# An antibody Fv against a Vibrio DUF7683 domain-containing protein

The target is a DUF7683 domain-containing protein from Vibrio.

Target sequence: MKIVIEKFDKQTELLVSELAIEQEHLDGIAQVLGLKEDDIQFLTSGAGGFDISDAQALDIEKLIDKYFYDPEYDYQLGTAD

Starting Fv, with the heavy chain (HC) and light chain (LC) each numbered sequentially: VH: EVQLLESGGDLIQPGGSLRLSCAASGVTISSYRFSWVRQAPGKGLEWVSIIKANGRTFYADSVKGRFTISRDNSKNTLYLQMHSLRAEDTAVYYCARNYGRFSIDVWGKGTTVTVSS VL: DIVMTQSPSFLSASVGDRVTITCRASQGINKRLAWYQQKPGKAPKLLIQAASILASGVPSRFSGSGSGTEFTLTISSLQPEDFATYYCQQSFNSLHTFGQGTKVEIK

Backbone model:
């Protein structure tokens, strides 16, 4: 089970792409999103998905040292196989 | 603990306007999606509107152009502004927090809107 | 809009029965489906999220399954407190539509 940042088209609401997140960043991303240990367990079970706000996306970029945010899209923290 | 408390339900004539409020505690409302869901007497649940964490809003076709969902982050309060009310808008209105894959894990107790001549 | 259709609309059952309710989506929704229980005069309660994950505090006799367009809620041994109306809801898109409901009544 991989943790990913999911990118969605704002109009169609379909998934456009996924950005894989290194395990070392998960705790920091969880702090940005305000997620507790139960939320992390929920996420890793495959049931979880959490909206990422514009401000949170910018904070995550700084944390992972990678630019992915585009205001023309919506983002969620989720999982992939 | 997240708690939601709706208010502003009333008896009103067709064509009238009404604003519902949803006071939130235990949560920062700008961090999650929030929904309004209604239930007409003796009927099923009907999704009405949603505001996403980024502020984007969506509406059921039956209320588009008449209802506006909004939030005031400084008061940690959501609103549903209703205009051009019709008899079919008569319902209990629930405020709801969407969580995870956006199922509703917290419901308010509801506020009753009755539209009658 | 994604139309959610529940079956049956009414179900008559006895305590101890195995109860199955289905929900069909008009298009694929992956596992973006929730089940709710509602008793008269009360707000709904979340039972199942992400098609199959029990919400906190929900008894293990409740289970959910499915992906794509076909979903089921199962109560393995119906208890007196389970007589209620059950709703499915999709959250695949932003128009979080509900099914029409299934009322489970005492036989």

Every structure and effect described here comes from computational prediction, and no binding was measured.

## The heavy-chain loops and target D39

Design 1 makes three mutations in the starting Fv, our initial reference: HC N54I and F58H in CDR-H2, and HC Y99I in CDR-H3. HC N54 hydrogen-bonds to target D74, and HC F58 grazes target E13. HC Y99 hydrogen-bonds to target D39 and rests against D39, F42 and F50. The combination is expected to reduce affinity, and the Fv has no reliable predicted placement. Losing two hydrogen-bonding side chains may matter, but no single mutation can be blamed.

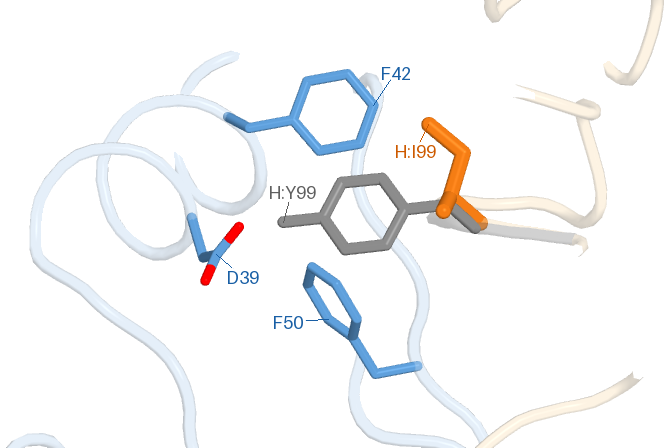
HC Y99I overlaid on the reference pose near target D39, F42 and F50, with the old side chain gray, the new one orange and target residues blue. In every panel, a dashed line is a polar contact in that particular model; the text goes by what most predictions agree on, which may be fewer bonds.

Design 2 tries HC S31I in CDR-H1, where the serine only brushes target Q56. This mutation is expected to enhance affinity, and the design becomes the reference. The isoleucine lies against target G34, probably covering backbone that serine is too small to reach. HC Y32 gains a hydrogen bond to target D39, and HC A53 packs against target D51 and bonds to it through its backbone. HC R56 loses its hydrogen bond to the target K10 backbone.

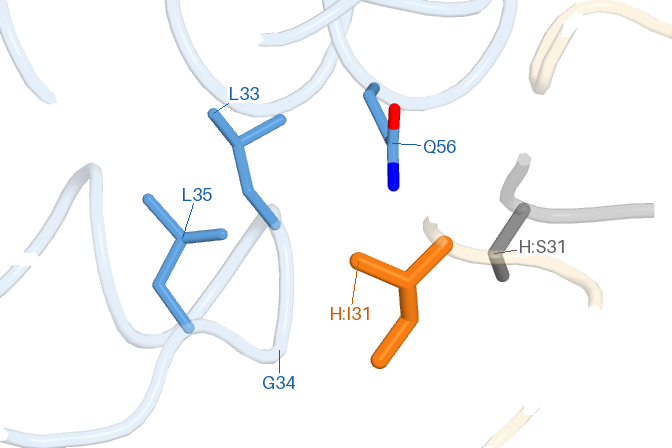
HC S31I with target L33, G34, L35 and Q56.

Design 3 carries HC Y99N alone, replacing the tyrosine that bonds to target D39 and sits against F42 and F50. Affinity is expected to fall sharply, and no dependable pose emerges. Asparagine can form hydrogen bonds, but it likely lacks the reach and broad ring needed to serve both the carboxylate and the aromatic patch.

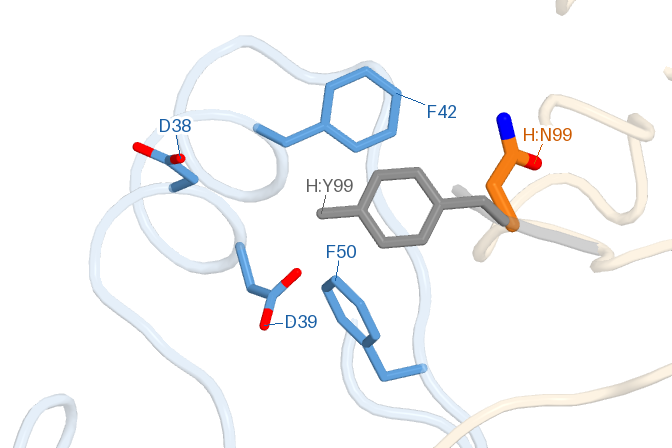
HC Y99N overlaid on the reference pose, with target D38, D39, F42 and F50.

## Around target E13, F42 and D51

Design 4 introduces LC S94T in CDR-L3. The serine holds target E13 through both backbone and side-chain hydrogen bonds. The change is expected to reduce affinity. Threonine keeps both bonds and adds packing, while HC K52 gains contacts with target D51 and D74. However, HC G100 and F102 lose their contacts with target G49. The extra methyl group may nudge the Fv enough to loosen CDR-H3.

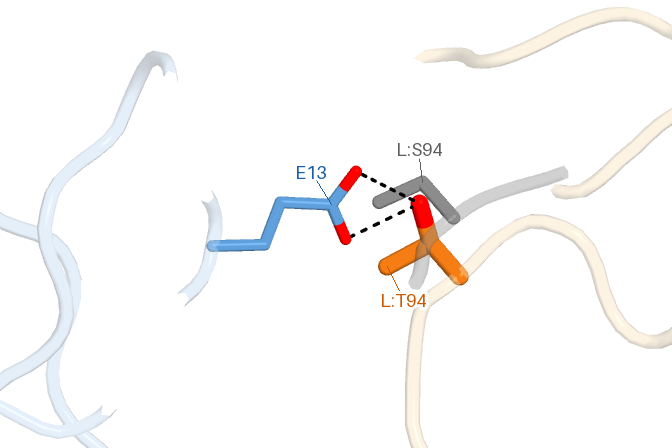
LC S94T beside target E13.

Design 5 pairs HC Y99L with HC F102G, both in CDR-H3. The tyrosine engages target D39, F42 and F50, and the phenylalanine lies against target G49, D51 and Q76. Together they are expected to reduce affinity. Leucine keeps only the F42 contact, glycine makes no lasting contact, and HC R101 loses a backbone bond to target A47. The result fits a need for tyrosine at HC 99, although removing two rings at once confounds the test.

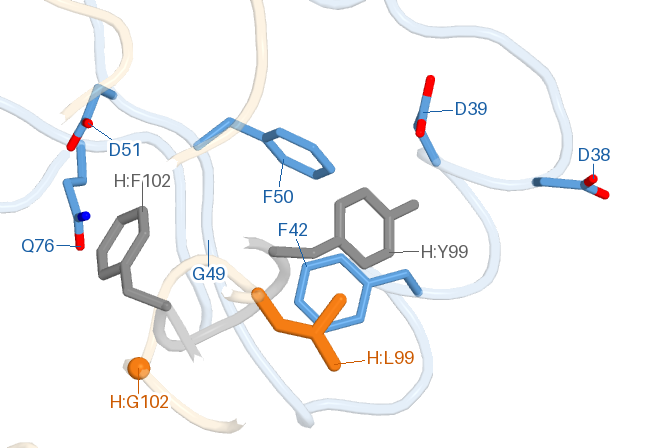
HC Y99L and F102G with target D38, D39, F42, G49, F50, D51 and Q76.

Design 6 tests HC Y32A, at the CDR-H1 tyrosine that hydrogen-bonds to target D39. A large reduction in affinity is expected, and the complex cannot be placed with confidence. Alanine has neither hydroxyl nor ring, so the result suggests that this helical aspartate is best held by both HC Y32 and HC Y99.

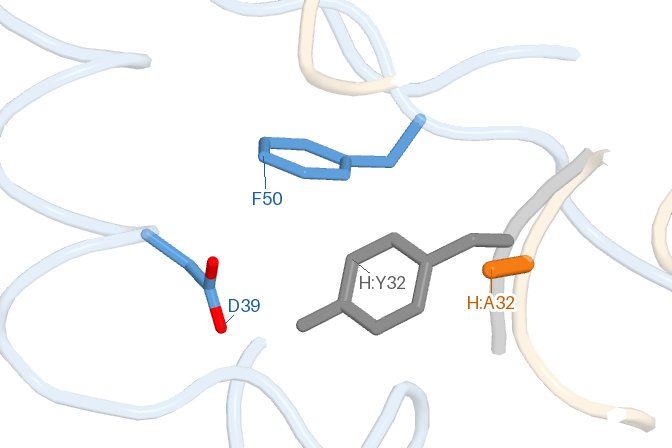
HC Y32A with target D39 and F50.

Design 7 makes HC A53G in CDR-H2. The alanine packs against target D51 and hydrogen-bonds to it through its backbone. Here the mutation is expected to enhance affinity, giving a new reference. Glycine keeps the bond and gives up the packing. Removing the methyl group may relieve crowding or let the loop adopt a more comfortable backbone shape.

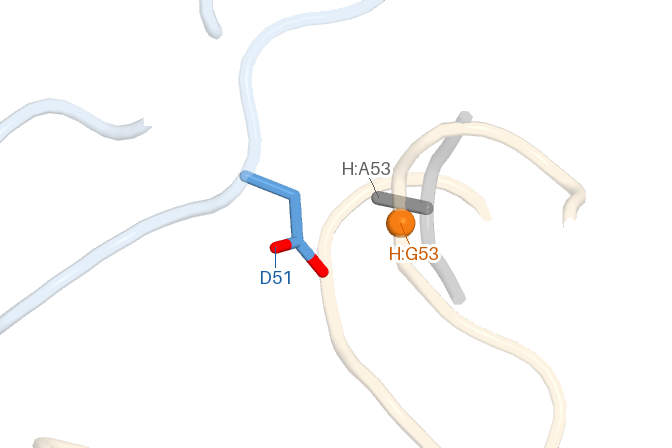
HC A53G beside target D51.

Design 8 places HC F58K in CDR-H2, where the phenylalanine has no persistent target contact in the reference. The lysine is expected to reduce affinity. It only grazes target K10 and E13, forming no salt bridge, and HC R56 now sits near the like-charged target K10. Another positive charge may be unwelcome in this already basic neighborhood.

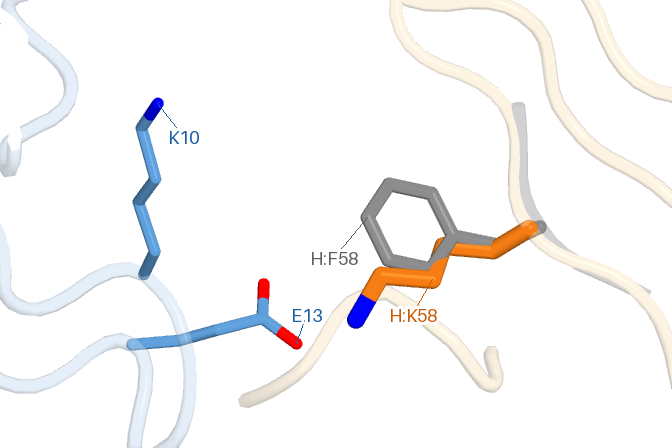
HC F58K with target K10 and E13.

## CDR-H3 and the neighboring loops

Design 9 combines HC R101N in CDR-H3 with LC R32H in CDR-L1. HC R101 forms a salt bridge with target E6, shares a backbone bond with target A47 and packs against target G49. LC R32 has no stable contact. The pair is expected to enhance affinity, and both mutations enter the reference. HC N101 keeps only the A47 bond, LC H32 stays clear of the target, and HC G100 loses its backbone bond to G49. These contacts do not explain the gain, but the E6 salt bridge appears dispensable.

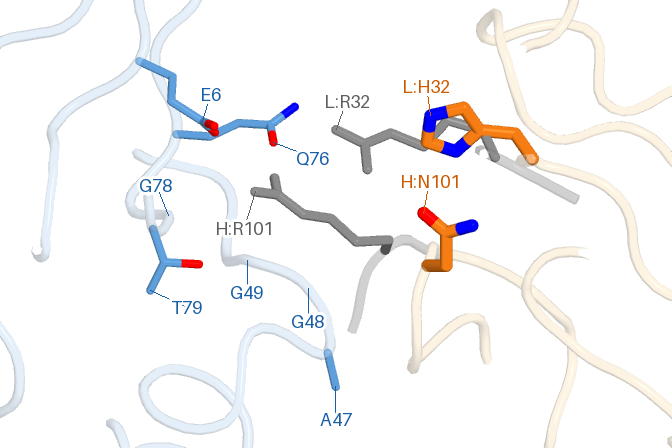
HC R101N and LC R32H with target E6, A47, G48, G49, Q76, G78 and T79.

Design 10 changes a CDR-H1 residue that does not engage the target, with HC F34M. The expected effect is reduced affinity. Methionine makes no contact either, but HC Y32 stops packing against target D39. The phenylalanine probably supports the loop from within, positioning its neighbor.

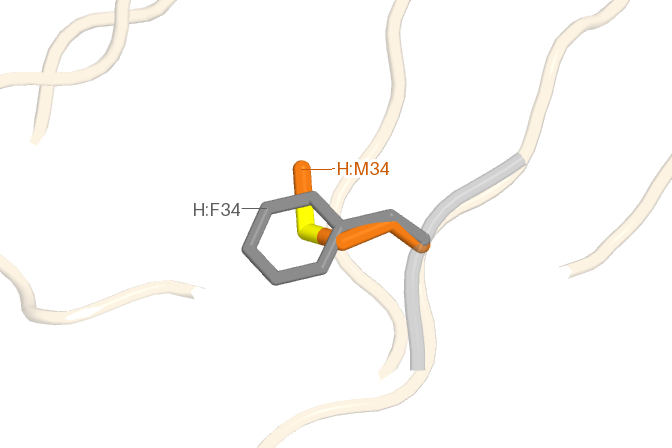
HC F34M, with no target residue near enough to draw.

Design 11 joins HC N54D to LC F92L in CDR-L3. In the reference, the asparagine lies against target D51 and S53, and the phenylalanine against target L14. This pair is expected to reduce affinity greatly, and it yields no trustworthy pose. Aspartate may be a poor substitute for a neutral amide near target D51 and D74, and leucine may cover L14 less well. The two effects cannot be separated.

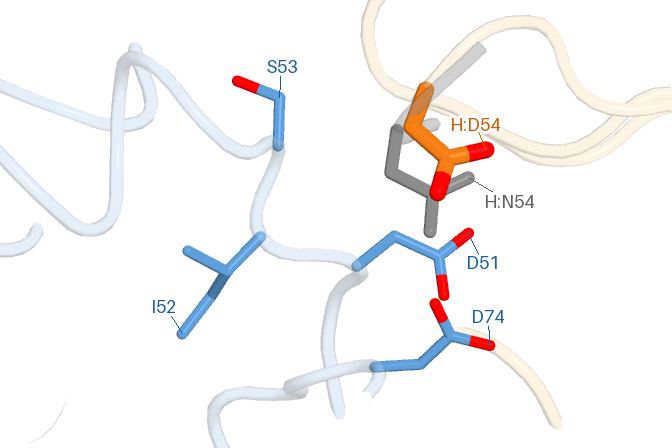
HC N54D with target D51, I52, S53 and D74.

Design 12 adds a side chain to CDR-H3 with HC G100D. The glycine makes only glancing contact with target F42 and A47. Aspartate is expected to reduce affinity. It presses against F42, while HC N101 loses its backbone bond to A47. A carboxylate is probably costly to bury against a phenyl ring, and the loop may also need glycine's flexibility.

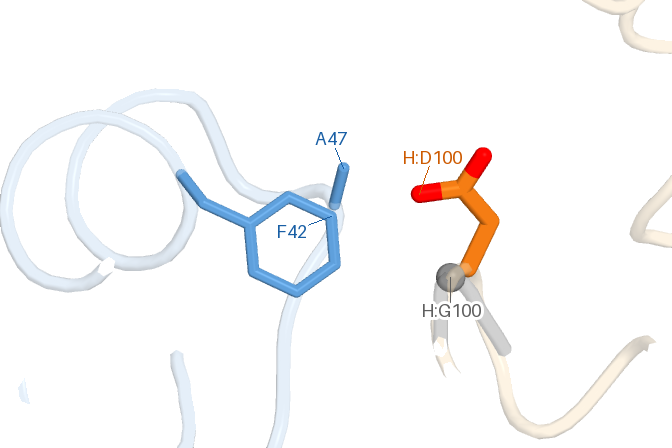
HC G100D with target F42 and A47.

## The acidic surface at target D51 and D74

Design 13 tries HC N54R alone, again replacing the asparagine that rests on target D51 and S53. A steep drop in affinity is expected, with no confident placement of the Fv. Nearby acids evidently do not guarantee a home for arginine. Designs with isoleucine, aspartate or arginine here all fare worse, which suggests a preference for a compact, neutral, polar side chain, though only arginine is tested by itself.

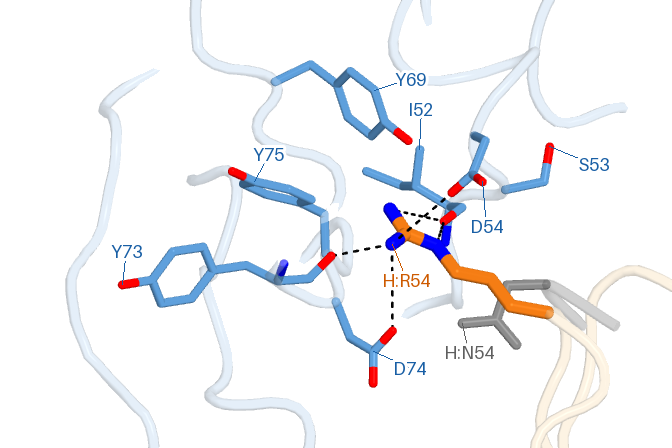
HC N54R with target I52, S53, D54, Y69, Y73, D74 and Y75.

Design 14 makes HC R33S in CDR-H1, where the arginine forms a salt bridge with target D51. The mutation is expected to reduce affinity substantially. Serine hardly reaches D51, and the backbone bond between HC N101 and target A47 disappears. The long, positive side chain likely anchors the Fv by compensating the charge of D51.

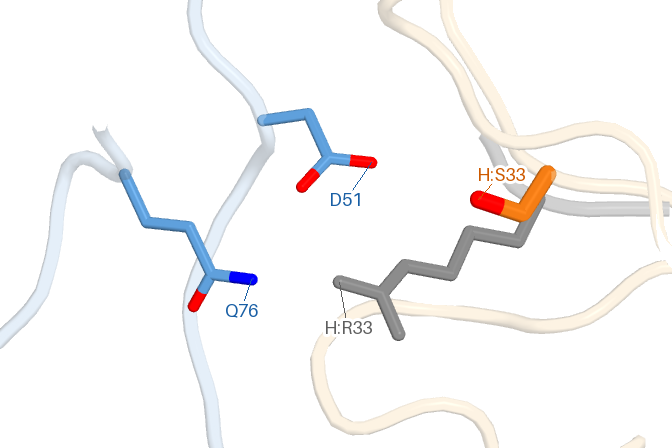
HC R33S with target D51 and Q76.

## CDR-L3, CDR-H3 and the target G46–G49 loop

Design 15 brings together HC S103G in CDR-H3 and LC N93V and L95P in CDR-L3. LC N93 just brushes target E13, and the other two have no sustained contact. The trio is expected to enhance affinity, so it is carried forward as the reference. The valine skims target T12, E13 and L14, while the glycine and proline remain out of contact.

The pose also shifts. HC N54 bonds to target D74, HC F58 packs against target E13, and HC G100 regains its backbone bond to target G49. The contacts of HC N54 with target S53 and HC N101 with target A47 are lost. Reshaped loops may seat the Fv better, though no one mutation can take the credit.

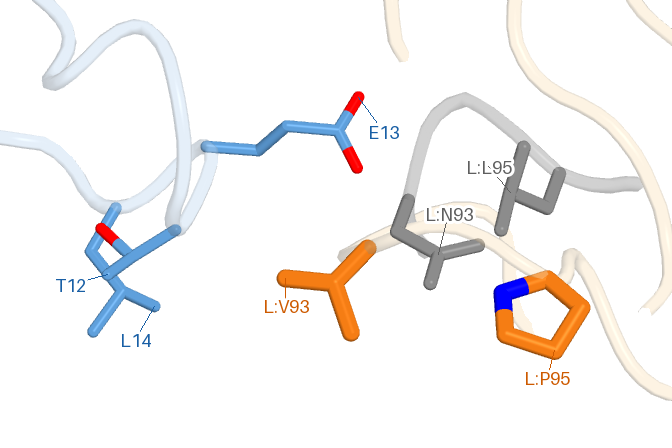
LC N93V and L95P with target T12, E13 and L14.

Design 16 combines HC N101D and F102S. The asparagine now hydrogen-bonds to target Q76 through its backbone and side chain, and the phenylalanine lies on target A47 and G48. Enhanced affinity is expected, and this design becomes the reference. The aspartate packs against target G48 and G49 and bonds to the G49 backbone with both its own backbone and its side chain, despite the like charge of target E6 nearby. The serine touches target F42.

Elsewhere, HC N54 returns to target S53, while HC I31, HC G100 and LC Q49 lose contacts with target F50, G49 and A47, respectively. The pair may fit the exposed backbone of this glycine-rich loop more closely.

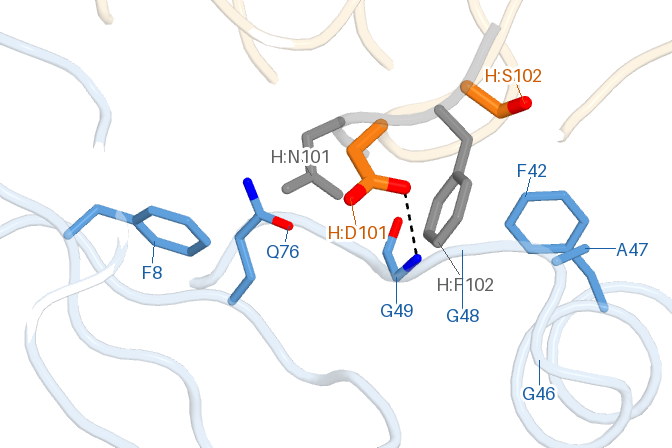
HC N101D and F102S with target F8, F42, G46, A47, G48, G49 and Q76.

Design 17 adds HC N98S while reversing the previous pair with HC D101N and S102F. HC N98 has no steady contact, HC D101 holds target G48 and G49, and HC S102 touches target F42. Affinity is expected to stay about the same, so the reference stands. The serine at HC 98 makes no contact, the asparagine returns to target Q76, and the phenylalanine covers target G46 to G48. HC I31, R33 and Y99 gain contacts with target F50, Q76 and G48, respectively, but Y99 loses its side-chain bond to target D39. CDR-H3 seems to have two comparable arrangements, although N98S may be offsetting a cost of the reversal.

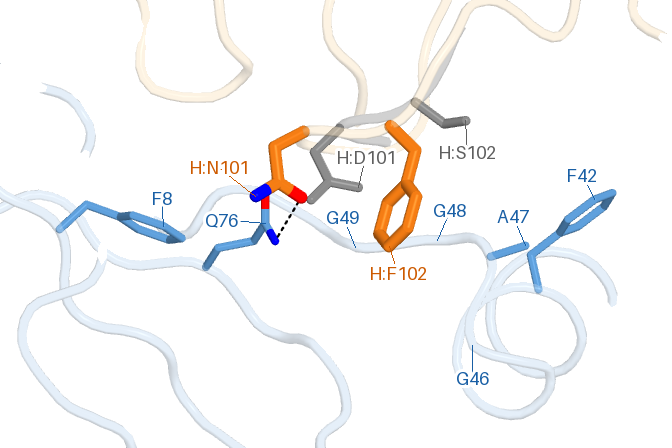
HC D101N and S102F with target F8, F42, G46, A47, G48, G49 and Q76.

## The complex and the target's preferences

The best overall is design 16, which has a confidently predicted interface and is expected to enhance affinity greatly over the starting Fv. It carries HC S31I, A53G, R101D, F102S and S103G, with LC R32H, N93V and L95P.

Final sequence: VH: EVQLLESGGDLIQPGGSLRLSCAASGVTISIYRFSWVRQAPGKGLEWVSIIKGNGRTFYADSVKGRFTISRDNSKNTLYLQMHSLRAEDTAVYYCARNYGDSGIDVWGKGTTVTVSS VL: DIVMTQSPSFLSASVGDRVTITCRASQGINKHLAWYQQKPGKAPKLLIQAASILASGVPSRFSGSGSGTEFTLTISSLQPEDFATYYCQQSFVSPHTFGQGTKVEIK

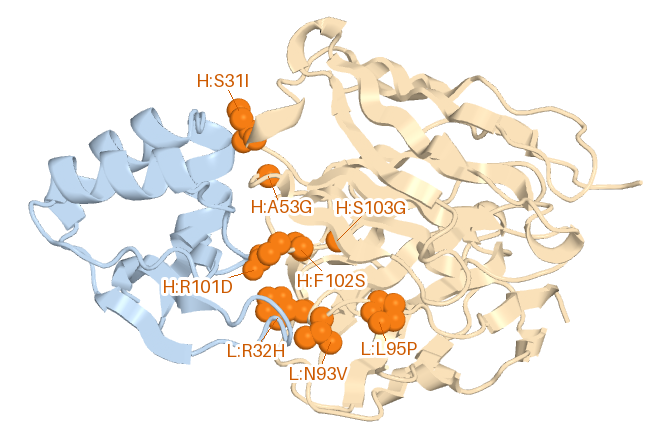
The final complex, with the target pale blue, the Fv pale orange and side chains that differ from the start as orange spheres.

The predictions most clearly favor tyrosines at HC 32 and 99, which hydrogen-bond to target D39 and cover the F42 and F50 patch, and arginine at HC 33, paired with target D51. Around this core they favor a hydrophobic isoleucine at HC 31 against target G34, glycine at HC 53 and asparagine at HC 54. Target E13 is held by serine at LC 94 and lysine at HC 52, and target D74 by arginine at HC 56, though the two basic residues are never varied.

At the target's glycine-rich loop, the predictions favor glycine at HC 100 and a short polar residue at HC 101, either aspartate with serine at HC 102 or asparagine with phenylalanine. A salt bridge to target E6 appears unnecessary. Residues that shape the loops also seem to count, including HC F34 and, as a group, HC G103 with LC V93 and P95.

The predictions argue against shortening the side chains at HC 32, 33 and 99, introducing charge at HC 54, 58 or 100, and adding even a methyl group at HC 53 or LC 94.